User: The target is the tRNA threonylcarbamoyladenosine biosynthesis protein TsaE from Eubacteriales, and the binder is a nanobody, numbered straight along its chain.
Target sequence: MIEELPLIPIETKETHSPEETESLGAYVGETYPDTQVIALLGELGAGKTAFVRGLARQRQTVDQVSSPTYAIVNEYRGKRPICHFDMYRITDSDSLYDIGWEDYLSSGGLCVVEWSENILDALPEGTLFVRIEKTGEQSRRITLLKKEGEGC
Starting nanobody, the first template: QVQLQESGGGLVQAGGSLRLSCAASGGYLSIVAMAWFRQAPGKAREFAAGINILDGYTDYEDSVKGRFTISRDNAKNTMYLQMNSLKPEDTAVYYCAARTVLRRGSFYLEGKMNYWGKGTQVTVSS

Predicted structure:
């Protein structure tokens, strides 16, 4: 597996409530409709779940959005489904294979990945990175990034 | 390019406390981890404390665990090192460092840090 991935920022937004963060998730889903993988970067409580609710709203999925930490993957069903992963416990290629990562990539749905640094070499071209940082109790800075050298 | 500016160093008696600050500017949106390294007189520069910006997890060199606390204020793009129960062996130049390349595993290898501050002197007298 590759150990390093240089990223460059392409867009930065600020939000001032969980509802604004959710709306930004919907904005990203609308603006980048062909993205196969969205990699979420952010600490616990930063707003990743709110962002994913926005993605789910834009895709009109039907299941409740929640953290996939214990399940490893949550599937949100719909015409444009979302598979939401937490890769924290994925430490080798056998574990990644066992959860069916390649099958999810080929499914036509959106893969949203937390802890993507555990699977850097398995991320496809065009992966959109979304970093969510707390800047206050209700406020967040959300940065969209891409791999260095990729076109838009 | 990322620019790092340390402050808060100085002279303090053993048992005392200091708080170091490192303000990031320029290309700081790419920062994925930050760390403090220190170089005591006649010694190699060594890792002291680090913070993974992406998940908030911290790591410490064994000799400072329980005495030093690293933290970050994202709104100010500033990292802090709270140093308590200081000992004469903590005397060193303390360097702020930042990493802008996402990586698997440890972010705090000296040769892999992308940007460095100029350092701030901490002197602990007995």
């Amino acid at each position: 597996m590759i150990e390093e991935l240089p990223l460059i920022p392409i867009e930065t937004k600020e939000t001032h409530s969980p509802e604004e963060t959710e709306s930004l998730g919907a904005y990203v889903g609308e603006t980048y409709p062909d993205t196969q993988v969205i990699a979420l970067l952010g600490e616990l409580g930063a707003g990743k779940t709110a962002f994913v609710r926005g993605l789910a709203r834009q895709r009109q999925t039907v299941d409740q959005v929640s953290s996939p930490t214990y399940a490893i993957v949550n599937e949100y069903r719909g015409k444009r489904p979302i598979c939401h992963f937490d890769m924290y416990r994925i430490t080798d290629s056998d574990s990644l294979y066992d959860i069916g990562w390649e099958d999810y990539l080929s499914s036509g749905g959106l893969c949203v990945v937390e802890w993507s640094e555990n699977i850097l070499d398995a991320l496809p071209e065009g992966t959109l990175f979304v970093r969510i940082e707390k800047t206050g109790e209700q406020s967040r800075r959300i940065t969209l990034l891409k791999k260095e050298g990729e076109g838009c | 390019q990322v620019q790092l500016q340390e402050s808060g160093g100085g002279l303090v008696q053993a048992g005392g406390s200091l708080r170091l600050s490192c303000a990031a500017s320029g290309g700081y949106l790419s920062i994925v981890a930050m760390a403090w390294f220190r170089q005591a007189p006649g010694k190699a520069r060594e890792f002291a404390a680090g913070i993974n910006i992406l998940d908030g997890y911290t790591d410490y060199e064994d000799s400072v665990k329980g005495r030093f606390t690293i933290s970050r204020d994202n709104a100010k793009n500033t990292m802090y090192l709270q140093m308590n129960s200081l000992k004469p062996e903590d005397t060193a130049v303390y360097y702020c460092a930042a990493r802008t390349v996402l990586r698997r595993g440890s972010f705090y290898l000296e040769g892999k840090m992308n940007y460095w501050g100029k350092g701030t002197q901490v002197t602990v007298s007995s």
Structures and binding outcomes alike are computed, each outcome resting on how a structure prediction model judged the interface, and none has been measured. The first candidate carries two CDR3 substitutions, V101R and R103N. What does each residue do beforehand, and how does the pair fare?

Expert: In the template, V101 rests against the target's E4, L5 and P6, while R103 forms a salt bridge with the target's E4. With both substitutions, the candidate is predicted to bind worse, so the template stays as it is. The new side chains have no reliably predicted position. A likely reason is that the pair gives up both a nonpolar contact and a positive charge facing an acid, though the two effects can't be separated here.

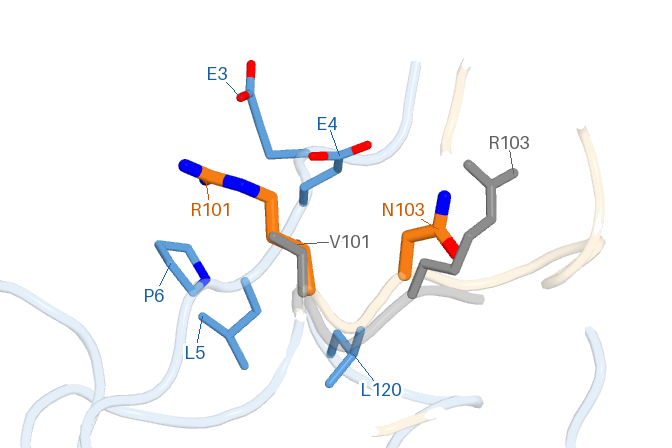
Close-up of V101R and R103N near the target's E3, E4, L5, P6 and L120, with old side chains in gray, new ones in orange and target residues in blue. Only one of the repeated predictions is pictured each time, with dashes for its possible hydrogen bonds; the text follows the consensus of the predictions, so the two can differ.

User: Next is D55Y, in CDR2. What is D55 doing before the change?

Expert: Very little: it only grazes the target's E43 and W115. D55Y is predicted to be helpful, and it joins the template. Y55 now lies against the target's G42, W115 and E117 and hydrogen-bonds to E117. Nearby, the binder's L54 also gains contact with the target's R131. The gain probably comes from a broad aromatic side chain that can meet W115 and still offer a polar group to E117.

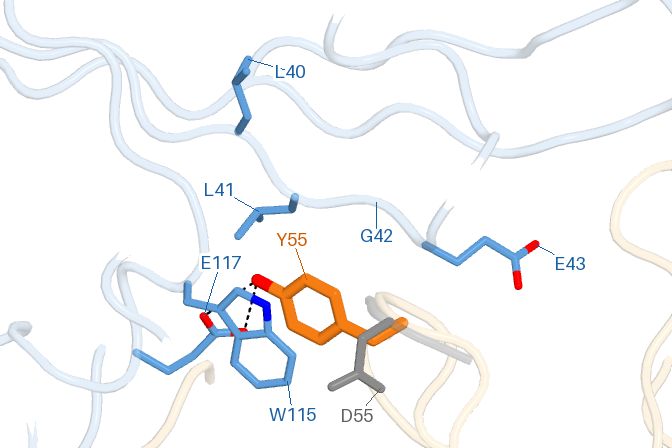
Close-up of D55Y beside the target's L40, L41, G42, E43, W115 and E117.

User: Now a candidate with L29K in CDR1 and L102Y in CDR3. What do those two leucines touch?

Expert: L29 packs against the target's P9 and R141, and its backbone hydrogen-bonds to R131. L102 sits among the target's L5, L7, E117, L120 and F129, and shares a backbone-to-backbone hydrogen bond with L5. Predicted affinity falls sharply with the two substitutions, and the template is unchanged. Neither new side chain is placed with confidence. Both changes put a more polar side chain where a nonpolar one was in contact, which may be the problem, but the pair doesn't show which one matters more.

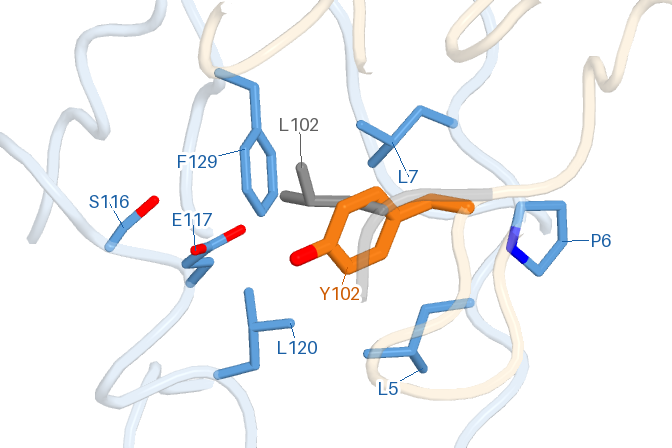
Close-up of L102Y among the target's L5, P6, L7, S116, E117, L120 and F129.

User: What about R104Y, also in CDR3?

Expert: R104 uses its backbone to hydrogen-bond with the backbone of the target's E3, while its side chain lies along N118 and hydrogen-bonds to that residue's backbone. R104Y is expected to be a much weaker binder, so R104 stays. The position of the new tyrosine is too uncertain to read contacts from. Tyrosine lacks arginine's positive charge and has less capacity for hydrogen bonds, which plausibly accounts for the loss.

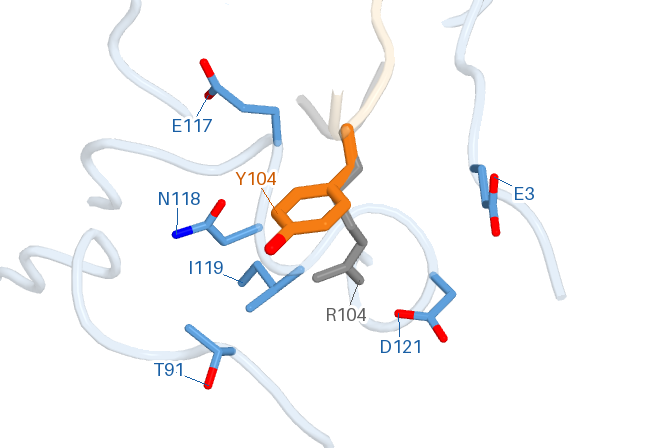
Close-up of R104Y near the target's E3, T91, E117, N118, I119 and D121.

User: S30P is a small change in CDR1. Does S30 touch the target at all?

Expert: Only lightly, at the target's L7, I8, P9 and R131. Even so, S30P is predicted to be very harmful, and the template keeps its serine. The model gives no dependable placement for P30. Proline restricts the backbone, and the residues on either side, L29 and I31, both use their backbones to hydrogen-bond with the target's R131, so a disturbed loop is a reasonable suspicion.

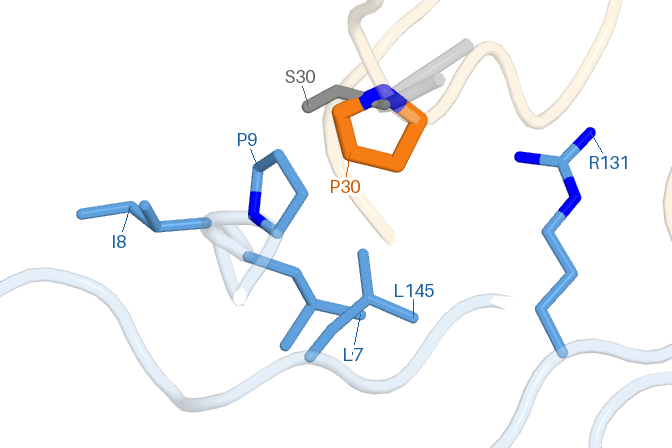
Close-up of S30P near the target's L7, I8, P9, R131 and L145.

User: Then L29D together with Y55R. One goes back to the CDR1 leucine, the other to the new tyrosine.

Expert: L29 still packs on the target's P9 and R141, with its backbone bonded to R131. Y55 covers G42, W115 and E117 and hydrogen-bonds to E117. This candidate is predicted to bind far worse, and neither substitution is kept. Both new side chains lack a trustworthy position. The pair swaps a nonpolar contact for an acid and an aromatic one for a flexible charged chain, and either loss could contribute.

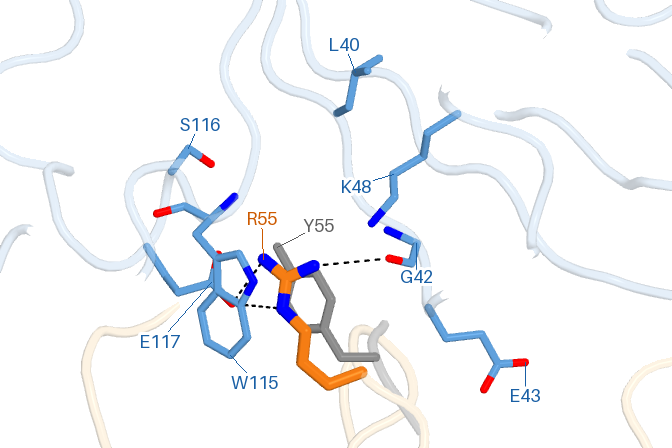
Close-up of Y55R near the target's L40, G42, E43, K48, W115, S116 and E117.

User: T100F puts an aromatic residue in CDR3. What is there to gain or lose?

Expert: T100 makes only slight contact with the target's P6 and L7. With phenylalanine, predicted affinity decreases, and T100 remains in the template. F100 still grazes L7 but no longer reaches P6, while the binder's Y28 picks up contact with the target's R141. Perhaps the added bulk costs something because it finds no real partner on the target.

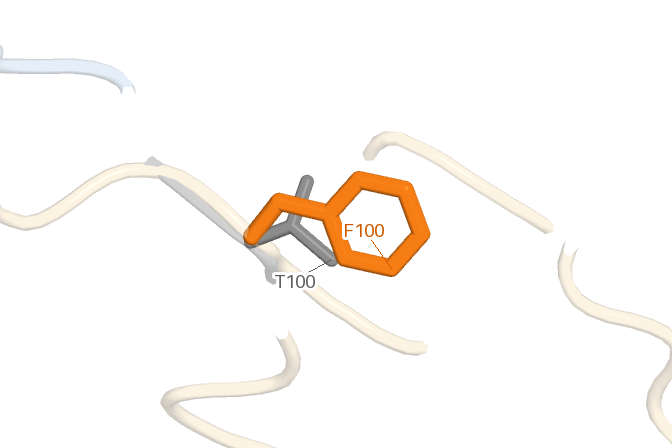
Close-up of T100F, with no target residue close enough to be drawn.

User: I53L, in CDR2, trades one nonpolar residue for another of the same size. Does it matter?

Expert: I53 lightly touches the target's R131 and E133. The substitution is predicted to be helpful, and L53 enters the template. Yet L53 touches only R131, and lightly, so the contacts don't explain the improvement.

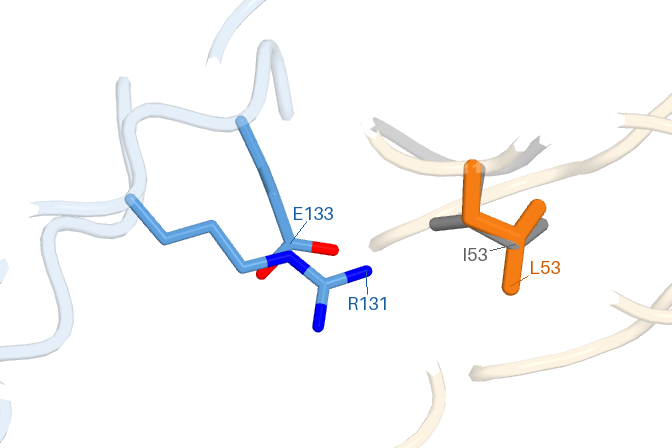
Close-up of I53L near the target's R131 and E133.

User: Now I31L in CDR1 with Y55N in CDR2.

Expert: I31 contributes a backbone hydrogen bond to the target's R131. Y55 packs on L41, G42, W115 and E117 and hydrogen-bonds to E117. The candidate is expected to be a much weaker binder, so the template holds. L31 keeps the backbone bond, but N55 merely skims G42, E43, W115 and E117. The binder's S30 also loses a hydrogen bond to the backbone of the target's L7. Asparagine is smaller and not aromatic, which likely weakens the contact at W115, although I31L may share the blame.

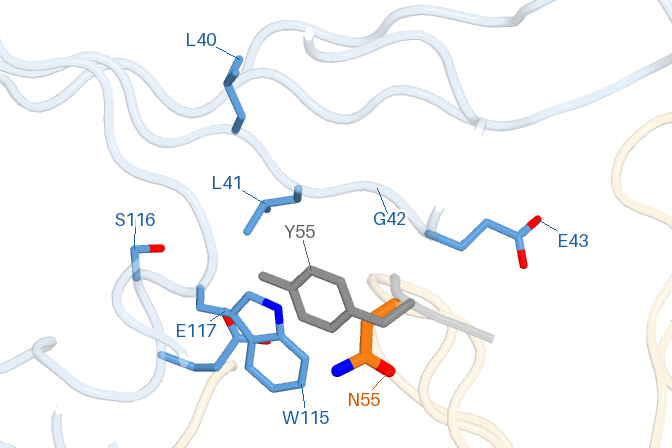
Close-up of Y55N near the target's L40, L41, G42, E43, W115, S116 and E117.

User: That invites testing I31L by itself.

Expert: The starting point is the same: I31 holds the target's R131 through its backbone. Alone, I31L is predicted to be harmful, but less so than when paired with Y55N, which suggests that losing Y55 does damage of its own. The template doesn't change. L31 retains its bond to R131, while L29 loses contact with P9, and the side chains of S30 and R104 lose hydrogen bonds to the backbones of L7 and N118. Leucine is as nonpolar as isoleucine but differently branched, so a subtle shift in the loop is possible.

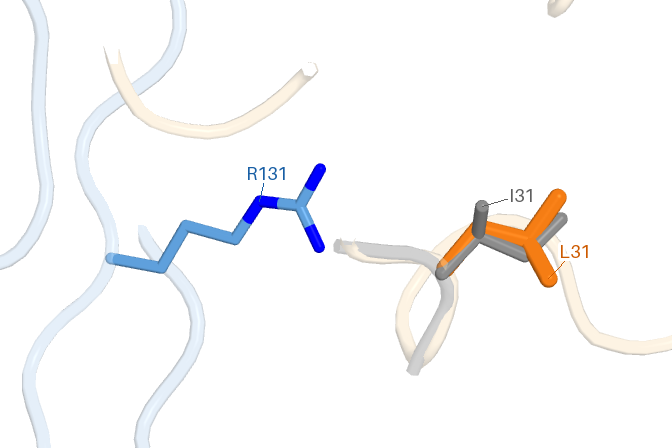
Close-up of I31L beside the target's R131.

User: Next, T100N and F107Y, both in CDR3.

Expert: T100 just grazes the target's P6 and L7, and F107 has no steady contact with the target. Together the substitutions make a candidate that is predicted to bind better, and both are carried forward. N100 touches the same two residues as lightly as before, and Y107 brushes E117. Meanwhile, several hydrogen bonds and a salt bridge between the binder's K112 and the target's E4 drop out. The contacts therefore don't account for the gain, and it can't be assigned to either substitution.

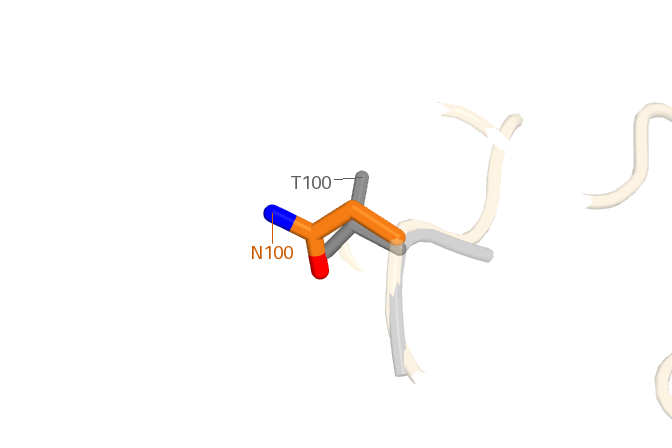
Close-up of T100N, with no target residue close enough to be drawn.

User: How about I31V with G56A?

Expert: I31 again offers its backbone bond to the target's R131, and G56 in CDR2 lightly touches E43. Predicted affinity falls, and the template stays put. V31 preserves the bond, A56 makes fuller contact with E43, and the salt bridge between K112 and E4 returns. On contacts alone this looks like a gain, so they fail to explain the result, and the two changes remain entangled.

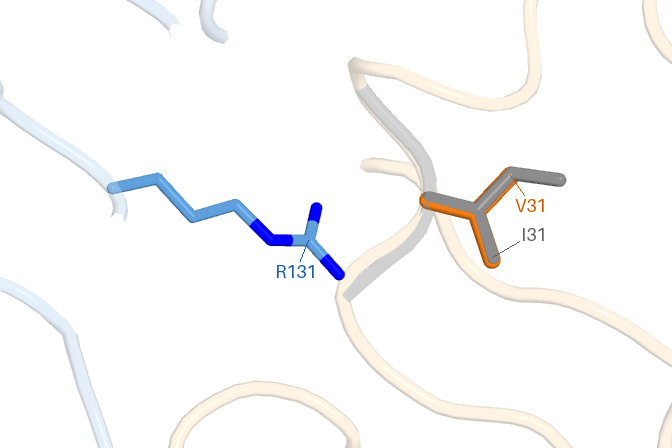
Close-up of I31V beside the target's R131.

User: Y55K would place a positive charge near the target's E117. Does that work as a replacement?

Expert: Y55 packs on the target's G42, W115 and E117 and hydrogen-bonds to E117. By itself, Y55K is predicted to be very harmful, so the tyrosine stays. K55 still lies against W115 but loses its contacts with G42 and E117, and it sits near the target's K48, which carries the same charge. Lost aromatic contact and that repulsion are the likely causes.

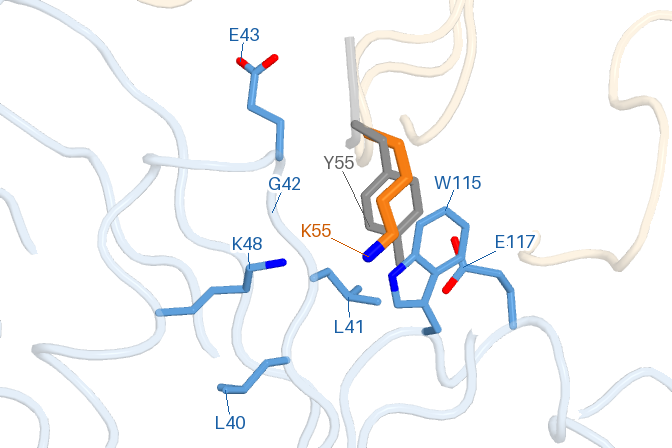
Close-up of Y55K near the target's L40, L41, G42, E43, K48, W115 and E117.

User: The template has changed since I31L was tried alone. What happens if it is tried again?

Expert: I31 still makes its backbone bond to the target's R131. I31L is once more expected to be a weaker binder, and isoleucine is kept. L31 makes the same bond, and the binder's N74 and R104 even gain contact with the target's E133 and N118. The listed contacts don't reveal the cost, but it recurs in a changed background.

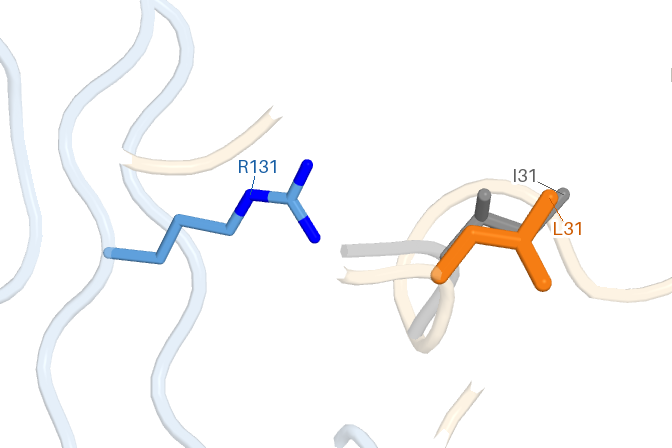
Close-up of I31L beside the target's R131, in the updated template.

User: And I31L combined with S106G, in CDR3?

Expert: I31 has its usual backbone bond to R131, and S106 has no steady contact with the target. The pair is predicted to bind worse, leaving the template as it was. L31 keeps the bond, and G106 touches nothing steadily either. Y55, N74 and K112 gain contacts with the target's L41, E133 and E4, yet these don't rescue the candidate. I31L is harmful alone, so it may suffice as the cause, and the effect of S106G stays unknown.

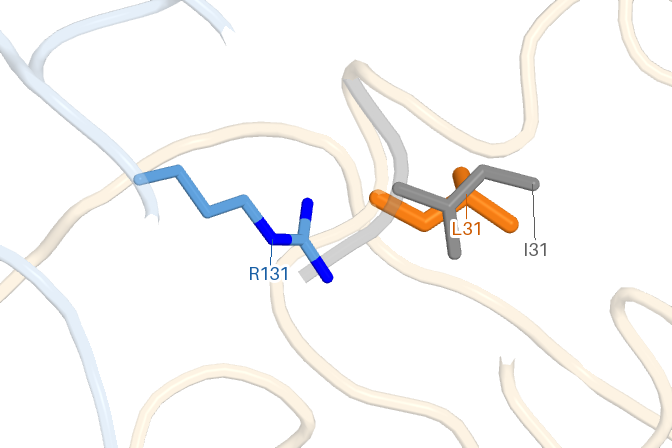
Close-up of I31L beside the target's R131, from the candidate that also carries S106G.

User: Which design is the overall best, and how does it compare with the start?

Expert: It is the template carrying D55Y, I53L, T100N and F107Y. It is predicted to bind far better than the starting nanobody, through an interface modelled with confidence.
Final sequence: QVQLQESGGGLVQAGGSLRLSCAASGGYLSIVAMAWFRQAPGKAREFAAGINLLYGYTDYEDSVKGRFTISRDNAKNTMYLQMNSLKPEDTAVYYCAARNVLRRGSYYLEGKMNYWGKGTQVTVSS

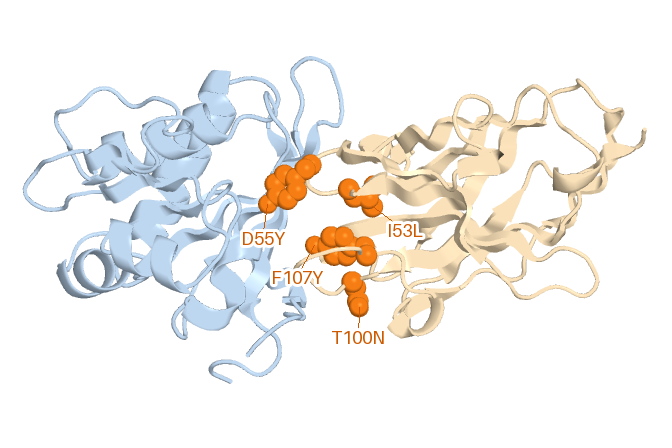
The whole final complex, with the target in pale blue, the binder in pale orange and the side chains that differ from the start as orange spheres.

User: So what does this target want from a binder?

Expert: The predictions favor nonpolar side chains in two places. In CDR3, L102 fills the patch formed by the target's L5, L7, L120 and F129, with V101 beside it on L5 and P6. In CDR1, L29 covers P9. Polar or charged replacements at these positions appear only in losing pairs, so the case for each is suggestive.

Position 55 calls for an aromatic residue with a polar group. Tyrosine meets W115 and E117, and lysine alone is far worse; arginine and asparagine also fare badly, though in pairs.

Positive charge suits the target's acidic residues. In the final model, R99 and R103 pair with E4, R104 with D121, and R72 with E43. Of these, only R104 is tested alone, and tyrosine there is strongly disfavored.

In CDR1, it is best to keep I31, since leucine loses repeatedly and valine loses in a pair, and to avoid proline at 30. Bulky phenylalanine at 100 is also disfavored. The gains from I53L and from T100N with F107Y are worth keeping, but the contacts give no firm rule for them.